The target is a bacterial type I restriction modification DNA specificity domain-containing protein.

Target sequence: MGYETYRIADLIDEIAMGPFGSNIKVSCFVDSGVPVLNGSNLEGFSLSEKTFRYVTREKADSLNKANAHRGDIVITHRGTLGQIVFIPQDSKYDRYVISQSQFRVRCNDKVLPEYLVYYFHTPIGQHKLLSNASQVGVPALARPSSTFQQIEVVLPELSIQKRVVEIISTIQKMIVNNQELNDNLAA

Starting minibinder: SEVNLFVYQYLNMLYKAFEKQLRQIEKKIKKSKGDKKLLKQLDKLYKMVDKQKKETKKIRDQFA

The two are predicted to dock like this:
Amino acid sequence: MGYETYRIADLIDEIAMGPFGSNIKVSCFVDSGVPVLNGSNLEGFSLSEKTFRYVTREKADSLNKANAHRGDIVITHRGTLGQIVFIPQDSKYDRYVISQSQFRVRCNDKVLPEYLVYYFHTPIGQHKLLSNASQVGVPALARPSSTFQQIEVVLPELSIQKRVVEIISTIQKMIVNNQELNDNLAA
Amino acid sequence: SEVNLFVYQYLNMLYKAFEKQLRQIEKKIKKSKGDKKLLKQLDKLYKMVDKQKKETKKIRDQFA
């Protein structure tokens, strides 16, 4: 009554792999422009706005499906497995070029991206996300796009998802504000 | 259920982190001969956490 099982394939409008490395060479980097993600940007629940490398808008446009936008989810498929974040609506940039070790997902209207990311950070969610992981050489997920889409998740109705996300968001904002206060106070 | 476990594990970690942060702030305010306005604000923040914990319990009980 209160929740149902879904395949990820039924919860998303778009899924895309990061570009081949040969399409982002060192010569493409500029001092400002469209930020390019690395593994350090995926070390939490939402995108971390750390020091970026940049490409021109023209270069980012040429990489088409490798551009992640606000509301998108970004997932590591090679390297530090288990990383999954959402790009918040108040992100610093309109879009980000994901790396070749990442893929991105755009949810449809059946699930909040924040809720899905929080779900995948639970032990059950991590087990599902890492089910096809290989540790031979650099850790990697086998067939990351198709395997991710086959995962089954249990979701409550959208109204409950909104309430849960709202509680989490409220506490996270309070934590950020308190950190500023704490940092401004004498030790 | 998976929903109940999710709510418990994740939100409990957030509440613990938030309360630890408030204790650090309270200690600093008292150390600097405490601004009564800041201490009132701090008490209000503790009360907001208690309110959010009650809301979390309602959601958990719905999916127990």
């Amino acid at each position: 009554m209160g929740y149902e099982t879904y395949r990820i394939a039924d919860l998303i409008d778009e899924i895309a792999m990061g570009p081949f490395g040969s399409n982002i060479k060192v010569s493409c980097f500029v001092d400002s422009g469209v930020p390019v993600l690395n593994g350090s940007n995926l070390e939490g629940f939402s995108l971390s706005e750390k020091t970026f490398r940049y490409v021109t808008r023209e270069k980012a446009d040429s990489l088409n499906k490798a551009n992640a936008h606000r509301g998108d989810i970004v997932i590591t498929h090679r390297g530090t497995l288990g990383q999954i974040v959402f790009i918040p609506q108040d992100s610093k940039y309109d879009r980000y070029v994901i790396s070749q070790s990442q893929f991105r997902v755009r949810c449809n209207d059946k699930v909040l991206p924040e809720y899905l990311v929080y779900y995948f950070h639970t032990p059950i969610g991590q087990h599902k996300l890492l089910s096809n992981a290989s540790q031979v050489g650099v850790p990697a997920l086998a067939r990351p796009s198709s395997t991710f889409q086959q995962i089954e998740v249990v979701l409550p109705e959208l109204s409950i998802q909104k309430r849960v996300v709202e509680i989490i968001s409220t506490i996270q904002k309070m934590i950020v504000n308190n950190q500023e206060l704490n940092d401004n106070l004498a030790a | 259920s998976e929903v109940n476990l999710f709510v418990y594990q994740y939100l409990n970690m957030l509440y613990k982190a938030f309360e630890k942060q408030l204790r650090q702030i309270e200690k600093k305010i008292k150390k600097s001969k405490g601004d009564k306005k800041l201490l009132k604000q701090l008490d209000k923040l503790y009360k907001m956490v208690d309110k959010q914990k009650k809301e979390t319990k309602k959601i958990r009980d719905q999916f127990a």

All structures and changes in binding here are computed predictions, not measurements.

In the starting binder, the first baseline, Glu2 forms a salt bridge with target Lys128 and a hydrogen bond with Tyr119, while binder Gln24 hydrogen-bonds to target Asn182. Is binding worse or better with E2Y and Q24L?

Prediction: Much worse. The binder can no longer be placed reliably on the target. Losing those polar links is a plausible cause, though the two substitutions cannot be judged separately.

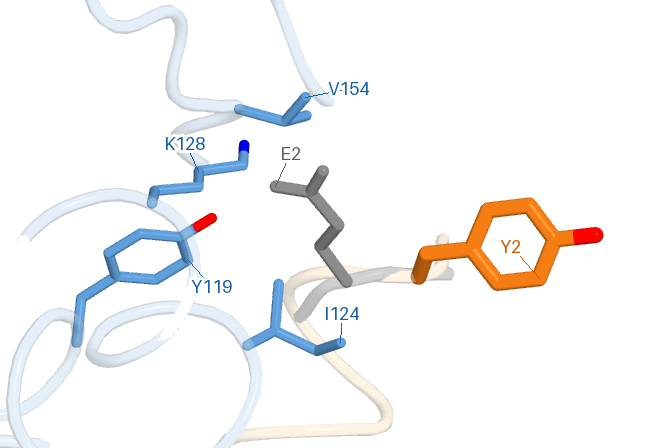
E2Y, with the old side chain gray, the new one orange, and target Tyr119, Ile124, Lys128 and Val154 blue. Dashes in these pictures mark polar contacts in a single prediction; the discussion ignores those that don't recur across predictions.

Leu11, in the binder's first helix, rests against target Ile167 and Ile168. Would L11Y be a gain or a loss for binding?

Prediction: A large loss. No dependable binding arrangement emerges. Tyrosine's ring and hydroxyl are probably too bulky and polar for this closely packed hydrophobic spot.

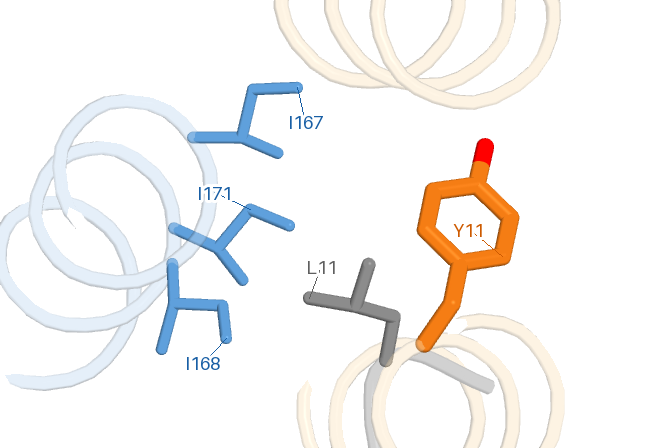
L11Y beside target Ile167, Ile168 and Ile171.

Binder Gln21 hydrogen-bonds to target Gln179 and the Ile175 backbone, and binder Phe63 lies against target Tyr3, Pro156 and Ile160. Briefly, what do Q21S and F63H do to binding?

Prediction: They impair it, and the binder's position becomes uncertain. Serine may be too short to reach glutamine's partners, and histidine is more polar than phenylalanine. Either could be responsible.

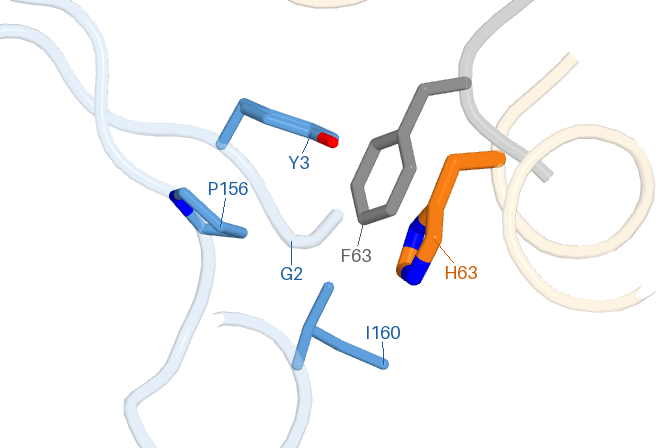
F63H near target Tyr3, Pro156 and Ile160.

Binder Val3 touches target Pro156, while Ile59, in the binder's second helix, meets target Arg163, Val164 and Ile167. Is binding worse or better with V3I and I59L?

Prediction: Better, so both enter the baseline. Ile3 grazes target Tyr3, Tyr115 and Val154, Leu59 keeps target Val164 and Ile167, and binder Phe18 gains target Ile171. These modest changes in hydrophobic shape may seat the helices more snugly, but neither earns the credit alone.

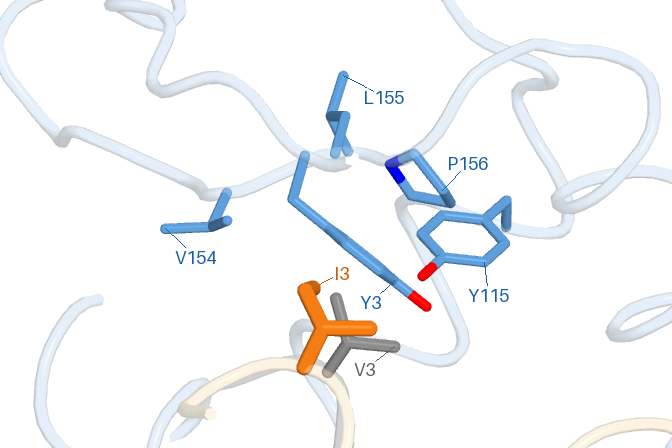
V3I among target Tyr3, Tyr115, Val154 and Pro156.

The binder's new Ile3 only brushes target Tyr3, Tyr115 and Val154. Would I3Y be a gain or a loss?

Prediction: A large loss. The tyrosine packs against target Tyr3, Tyr115 and Pro156, yet binder Phe18 loses target Ile171. A ring here may make its local contacts at the expense of the fit farther along the helix.

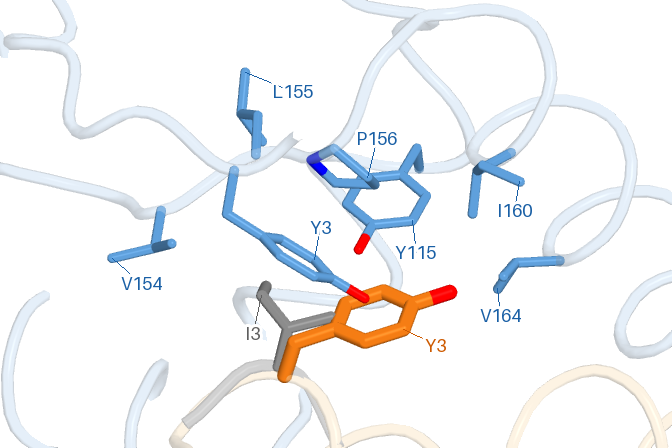
I3Y with target Tyr3, Tyr115, Pro156 and their neighbours.

Leu45, in the binder's second helix, makes only glancing contact with target Asn178 and Leu181. What does L45T do to binding?

Prediction: It impairs it severely. Thr45 still skims target Asn178, binder Ile3 gains target Pro156, and binder Phe18 loses target Ile171. Threonine is smaller, more polar and less suited to a helix, so the damage may lie in the binder's own packing.

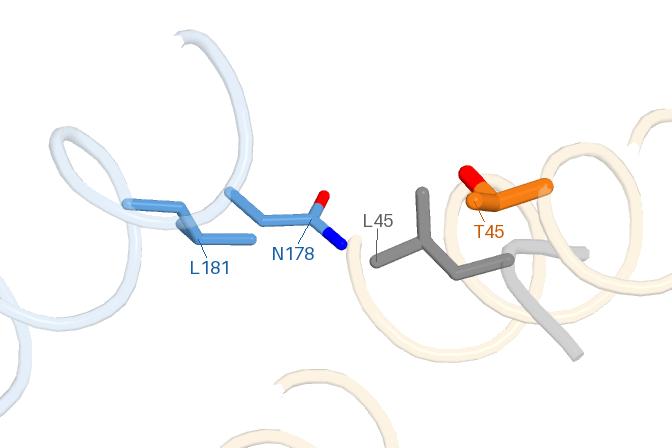
L45T beside target Asn178 and Leu181.

Binder Glu55 leans on target Ile167, and binder Leu59 on target Val164 and Ile167. Is binding worse or better with E55L and L59I?

Prediction: Much worse. Both positions keep their partners, and Ile59 adds target Arg163. The binder's first helix, however, loses contacts: Leu11 with target Ile167, Phe18 with target Ile171, and Gln21's hydrogen bond to target Asn178. Changing one helix seems to unsettle the other, though this round isolates neither substitution.

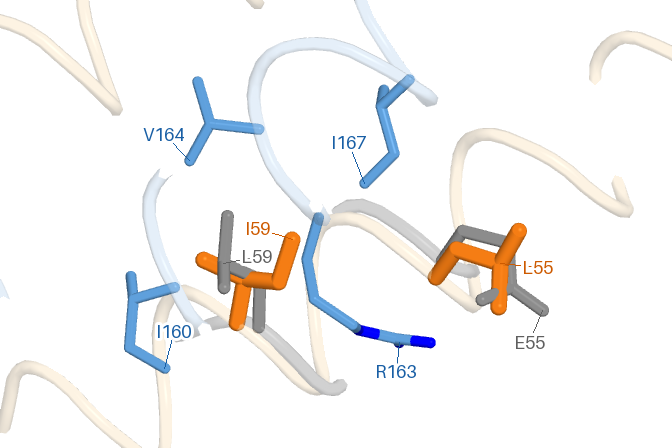
E55L and L59I facing target Ile160, Arg163, Val164 and Ile167.

Leu14, midway along the binder's first helix, sits against target Ile171 and Ile175. Would L14N be a gain or a loss?

Prediction: A large loss, with no trustworthy model of the complex. Asparagine's amide needs hydrogen-bond partners that isoleucine side chains cannot supply, which probably makes it costly to bury.

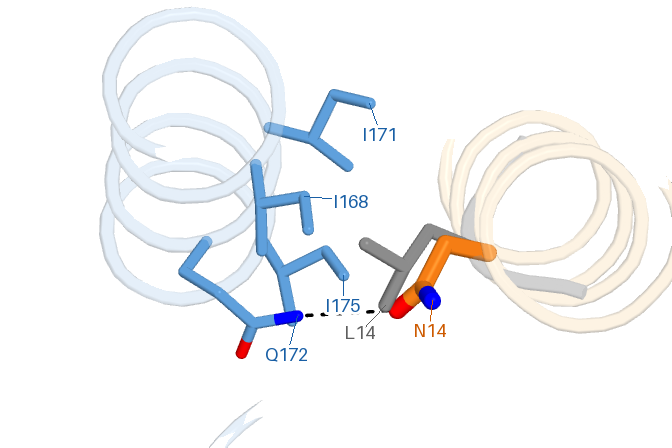
L14N among target Ile168, Ile171, Gln172 and Ile175.

Binder Leu59 covers target Val164 and Ile167 from late in the second helix. Briefly, how does L59P affect binding?

Prediction: It impairs it greatly, and the binder finds no clear resting place. Proline lacks the backbone hydrogen that a helix needs, so it likely distorts the helix while also removing leucine's hydrophobic reach.

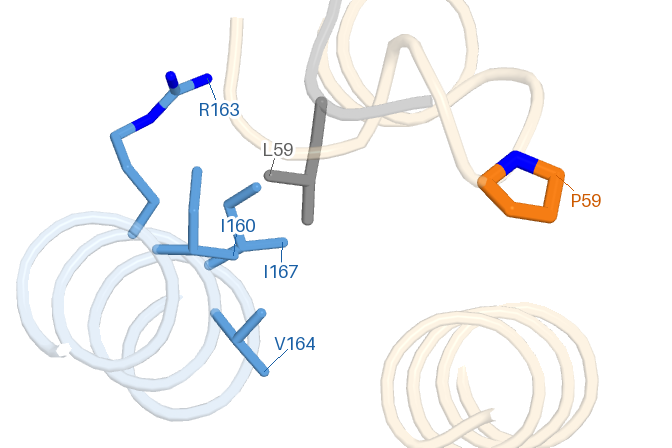
L59P, laid onto the earlier design's pose, near target Ile160, Arg163, Val164 and Ile167.

In the baseline, binder Gln21 nestles against target Ile175 and Asn178, hydrogen-bonding to Asn178 and the Ile175 backbone. Is binding worse or better with Q21R?

Prediction: Much worse. How the variant would dock is unclear. Glutamine can both donate and accept hydrogen bonds, whereas the longer, charged arginine side chain only donates, and probably fits this site poorly.

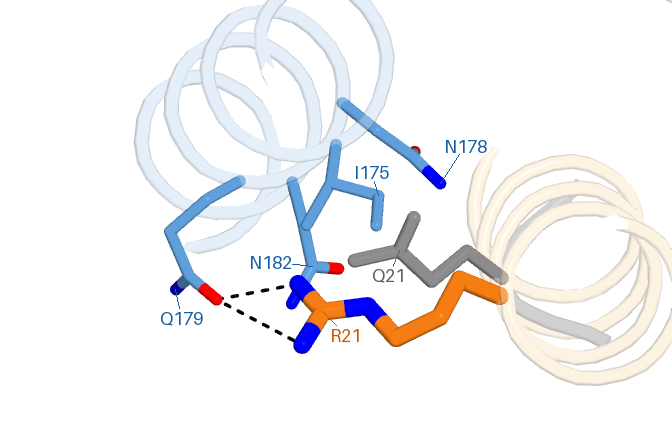
Q21R beside target Ile175, Asn178, Gln179 and Asn182.

Binder Lys30, in the first helix, and Leu42, in the second, make no lasting contact with the target. Would K30E with L42V be a gain or a loss?

Prediction: A gain, and both join the baseline. Neither new residue engages the target steadily. Binder Ile3 gains target Tyr118, while binder Phe63 loses target Tyr3. These contacts do not explain the result, which may reflect the binder's charge or internal packing.

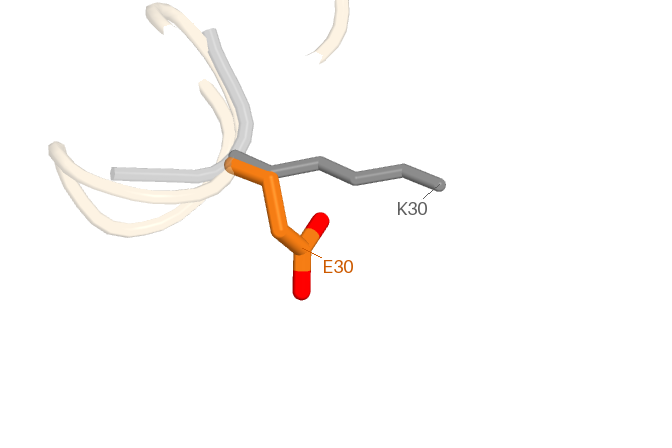
K30E, with the old binder laid onto the new pose and no target residue close enough to draw.

Phe6, early in the binder's first helix, lies against target Phe45, His121 and Thr122. What does F6M do to binding?

Prediction: It impairs it sharply. Met6 meets target Thr122, Pro123 and Ile124 instead. Binder Ile3 loses target Tyr115 and Tyr118, and binder Val7 loses target Val164. The rigid phenyl ring may position this end of the helix in a way that flexible methionine cannot.

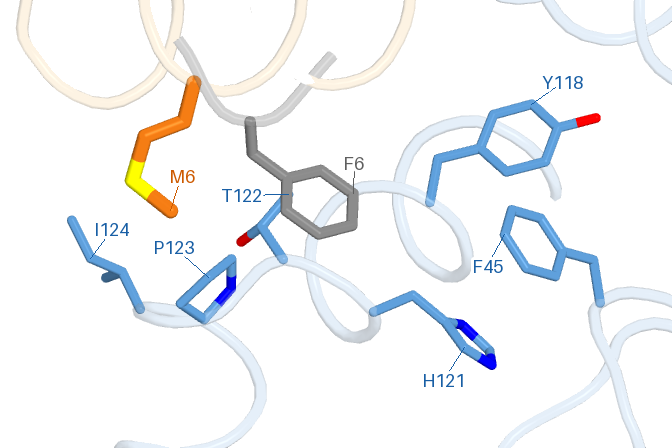
F6M with target Phe45, His121, Thr122, Pro123 and Ile124.

Binder Tyr15 rests on target Ile171, and binder Leu22 just reaches target Asn178. Is binding worse or better with Y15V and L22T?

Prediction: Much worse. Val15 hardly reaches target Ile171, although Thr22 hydrogen-bonds to target Asn178. Some contacts appear elsewhere, but binder Ile3 loses target Tyr115 and Tyr118, and binder Phe6 loses target Phe45. Two smaller, beta-branched residues may cost more in packing and helix stability than a hydrogen bond repays.

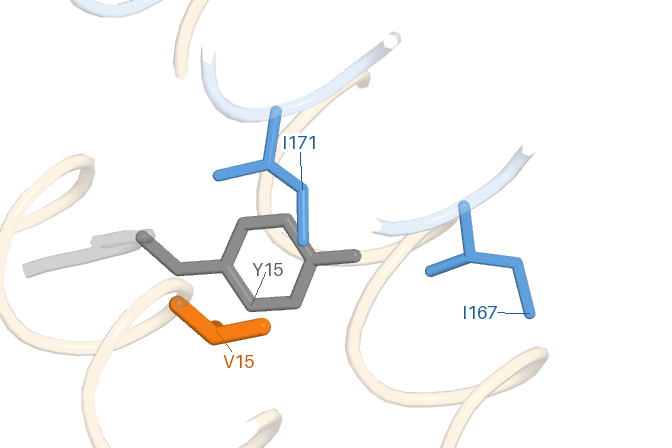
Y15V beside target Ile167 and Ile171.

Binder Leu45 now skims target Met174 and Asn178, while Phe63, in the binder's tail, touches target Ile160. Would L45D with F63L be a gain or a loss?

Prediction: A large loss. The binder shifts, Asp45 grazes target Leu185, and Leu63 has no stable partner. Hydrogen bonds from binder Asn4 to target Tyr3 and from binder Tyr10 to target Gln172 disappear. A charge at a hydrophobic position, the missing ring, or both could be the cause.

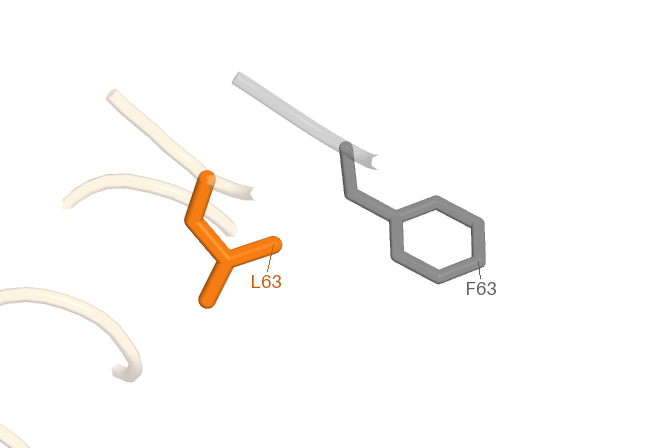
F63L, with the old binder laid onto the new pose and no target residue near enough to show.

Gln52, in the binder's second helix, contacts target Thr170. Briefly, what does Q52L do to binding?

Prediction: It impairs it. Leu52 makes only faint contact with target Ile167, Thr170 and Met174. Binder Phe63 regains target Tyr3, but binder Glu2, Ile3 and Phe6 lose target Ile124, Tyr118 and Phe45, respectively. Glutamine's longer, polar side chain may suit the threonine better.

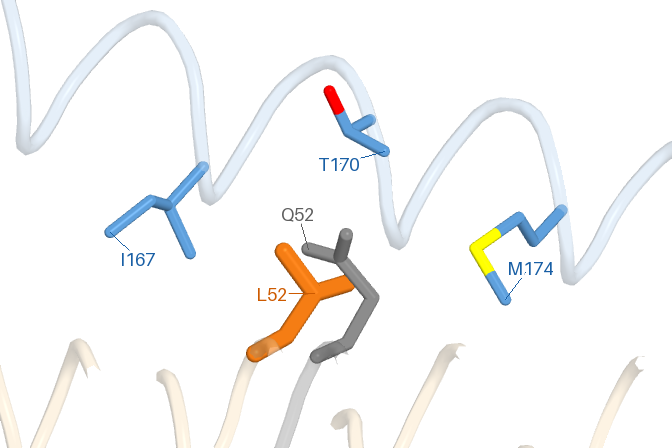
Q52L near target Ile167, Thr170 and Met174.

Binder Phe6 touches target Phe45, His121 and Thr122, while binder Tyr10 meets target Phe45 and Ile168 and hydrogen-bonds to Gln172. Is binding worse or better with F6Y and Y10R?

Prediction: Much worse. Tyr6 moves toward target Pro123 and Ile124, as methionine does. Arg10 keeps target Phe45 and bonds to the His121 backbone, but gives up Ile168 and Gln172. The original aromatic pair probably fits better around target Phe45, though this round cannot divide the blame.

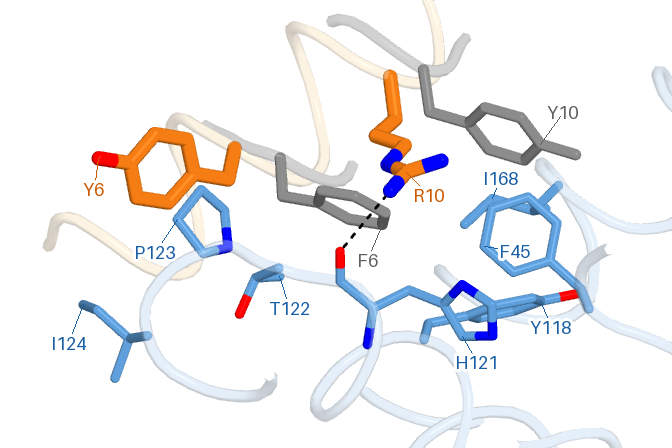
F6Y and Y10R around target Phe45, His121, Thr122, Pro123, Ile124 and Ile168.

Asn4, near the start of the binder's first helix, hydrogen-bonds to target Tyr3. Would N4A be a gain or a loss?

Prediction: A gain, and it enters the baseline. Ala4 only brushes target Tyr3, which now hydrogen-bonds to binder Ser1 and packs against binder Phe63. Binder Gln62 also reaches target Ile160. Alanine favors helices, and its small size may let both ends of the binder close in.

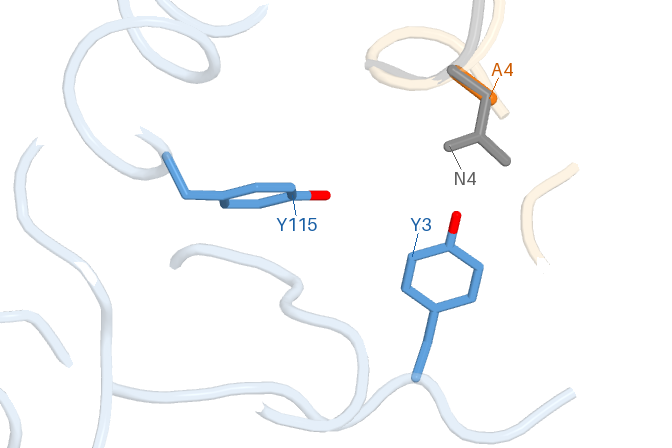
N4A beside target Tyr3 and Tyr115.

Val7, in the binder's first helix, sits against target Val164. How does V7L affect binding?

Prediction: It impairs it greatly. Leu7 still touches target Val164, but binder Ser1 loses its hydrogen bond to target Tyr3. Binder Glu2 trades target Thr122 and a bond to the Ile124 backbone for Tyr119 and Lys128. The extra bulk may push the start of the helix out of place.

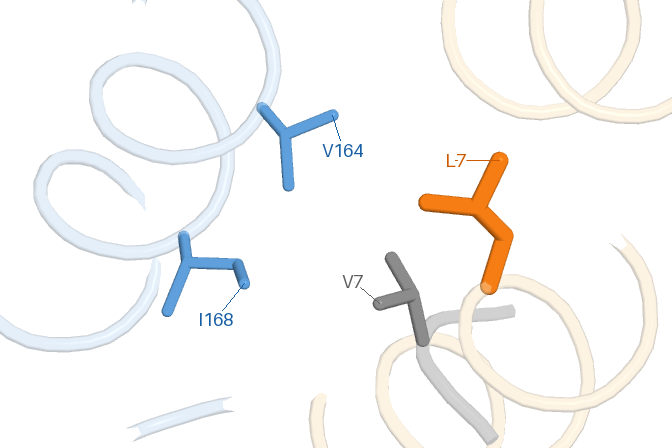
V7L beside target Val164 and Ile168.

The best design overall carries V3I, N4A, K30E, L42V and I59L. It is predicted to bind far better than the starting binder, with a confidently modelled interface.

Final sequence: SEIALFVYQYLNMLYKAFEKQLRQIEKKIEKSKGDKKLLKQVDKLYKMVDKQKKETKKLRDQFA

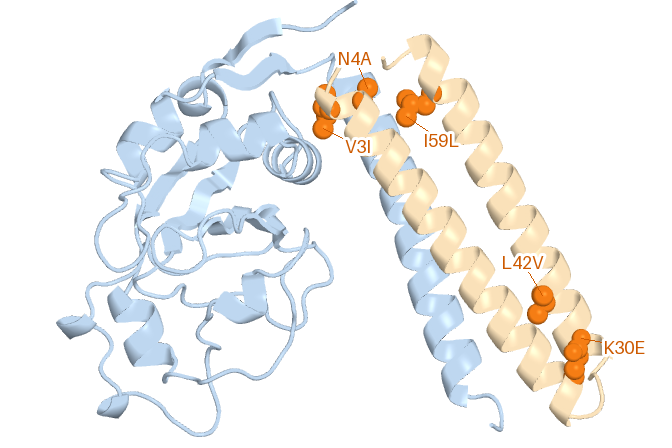
The final complex, with the target pale blue, the binder pale orange, and side chains that differ from the start as orange spheres.

What does this target want from a binder?

The predictions favor a hydrophobic stripe along the target helix that bears Val164, Ile167, Ile168, Ile171 and Ile175. The binder supplies it with compact Val7, leucines at 11, 14 and 59, and aromatic Tyr15 and Phe18. Alongside, binder Phe6 and Tyr10 meet target Phe45, and the medium-sized Ile3 fits against target Tyr115, Tyr118 and Tyr119. A small residue at binder position 4 and a phenyl ring at 63 appear to suit the region around target Tyr3.

Polar side chains are favored at the margins. Binder Glu2 bonds to the target's Ile124 backbone, and binder Tyr10, Gln21, Lys28, Gln52 and Glu55 pair with target Gln172, Asn178, Asn182, Thr170 and Arg163, respectively. Of these, only Gln21 and Gln52 are tested by single substitutions.

The predictions disfavor tyrosine at binder positions 3 and 11, leucine at 7 and 52, methionine at 6, arginine at 21, polar replacements for Leu14 or Leu45, and proline at 59. A new local contact often comes with losses elsewhere, so they favor substitutions that preserve the fit along the whole interface.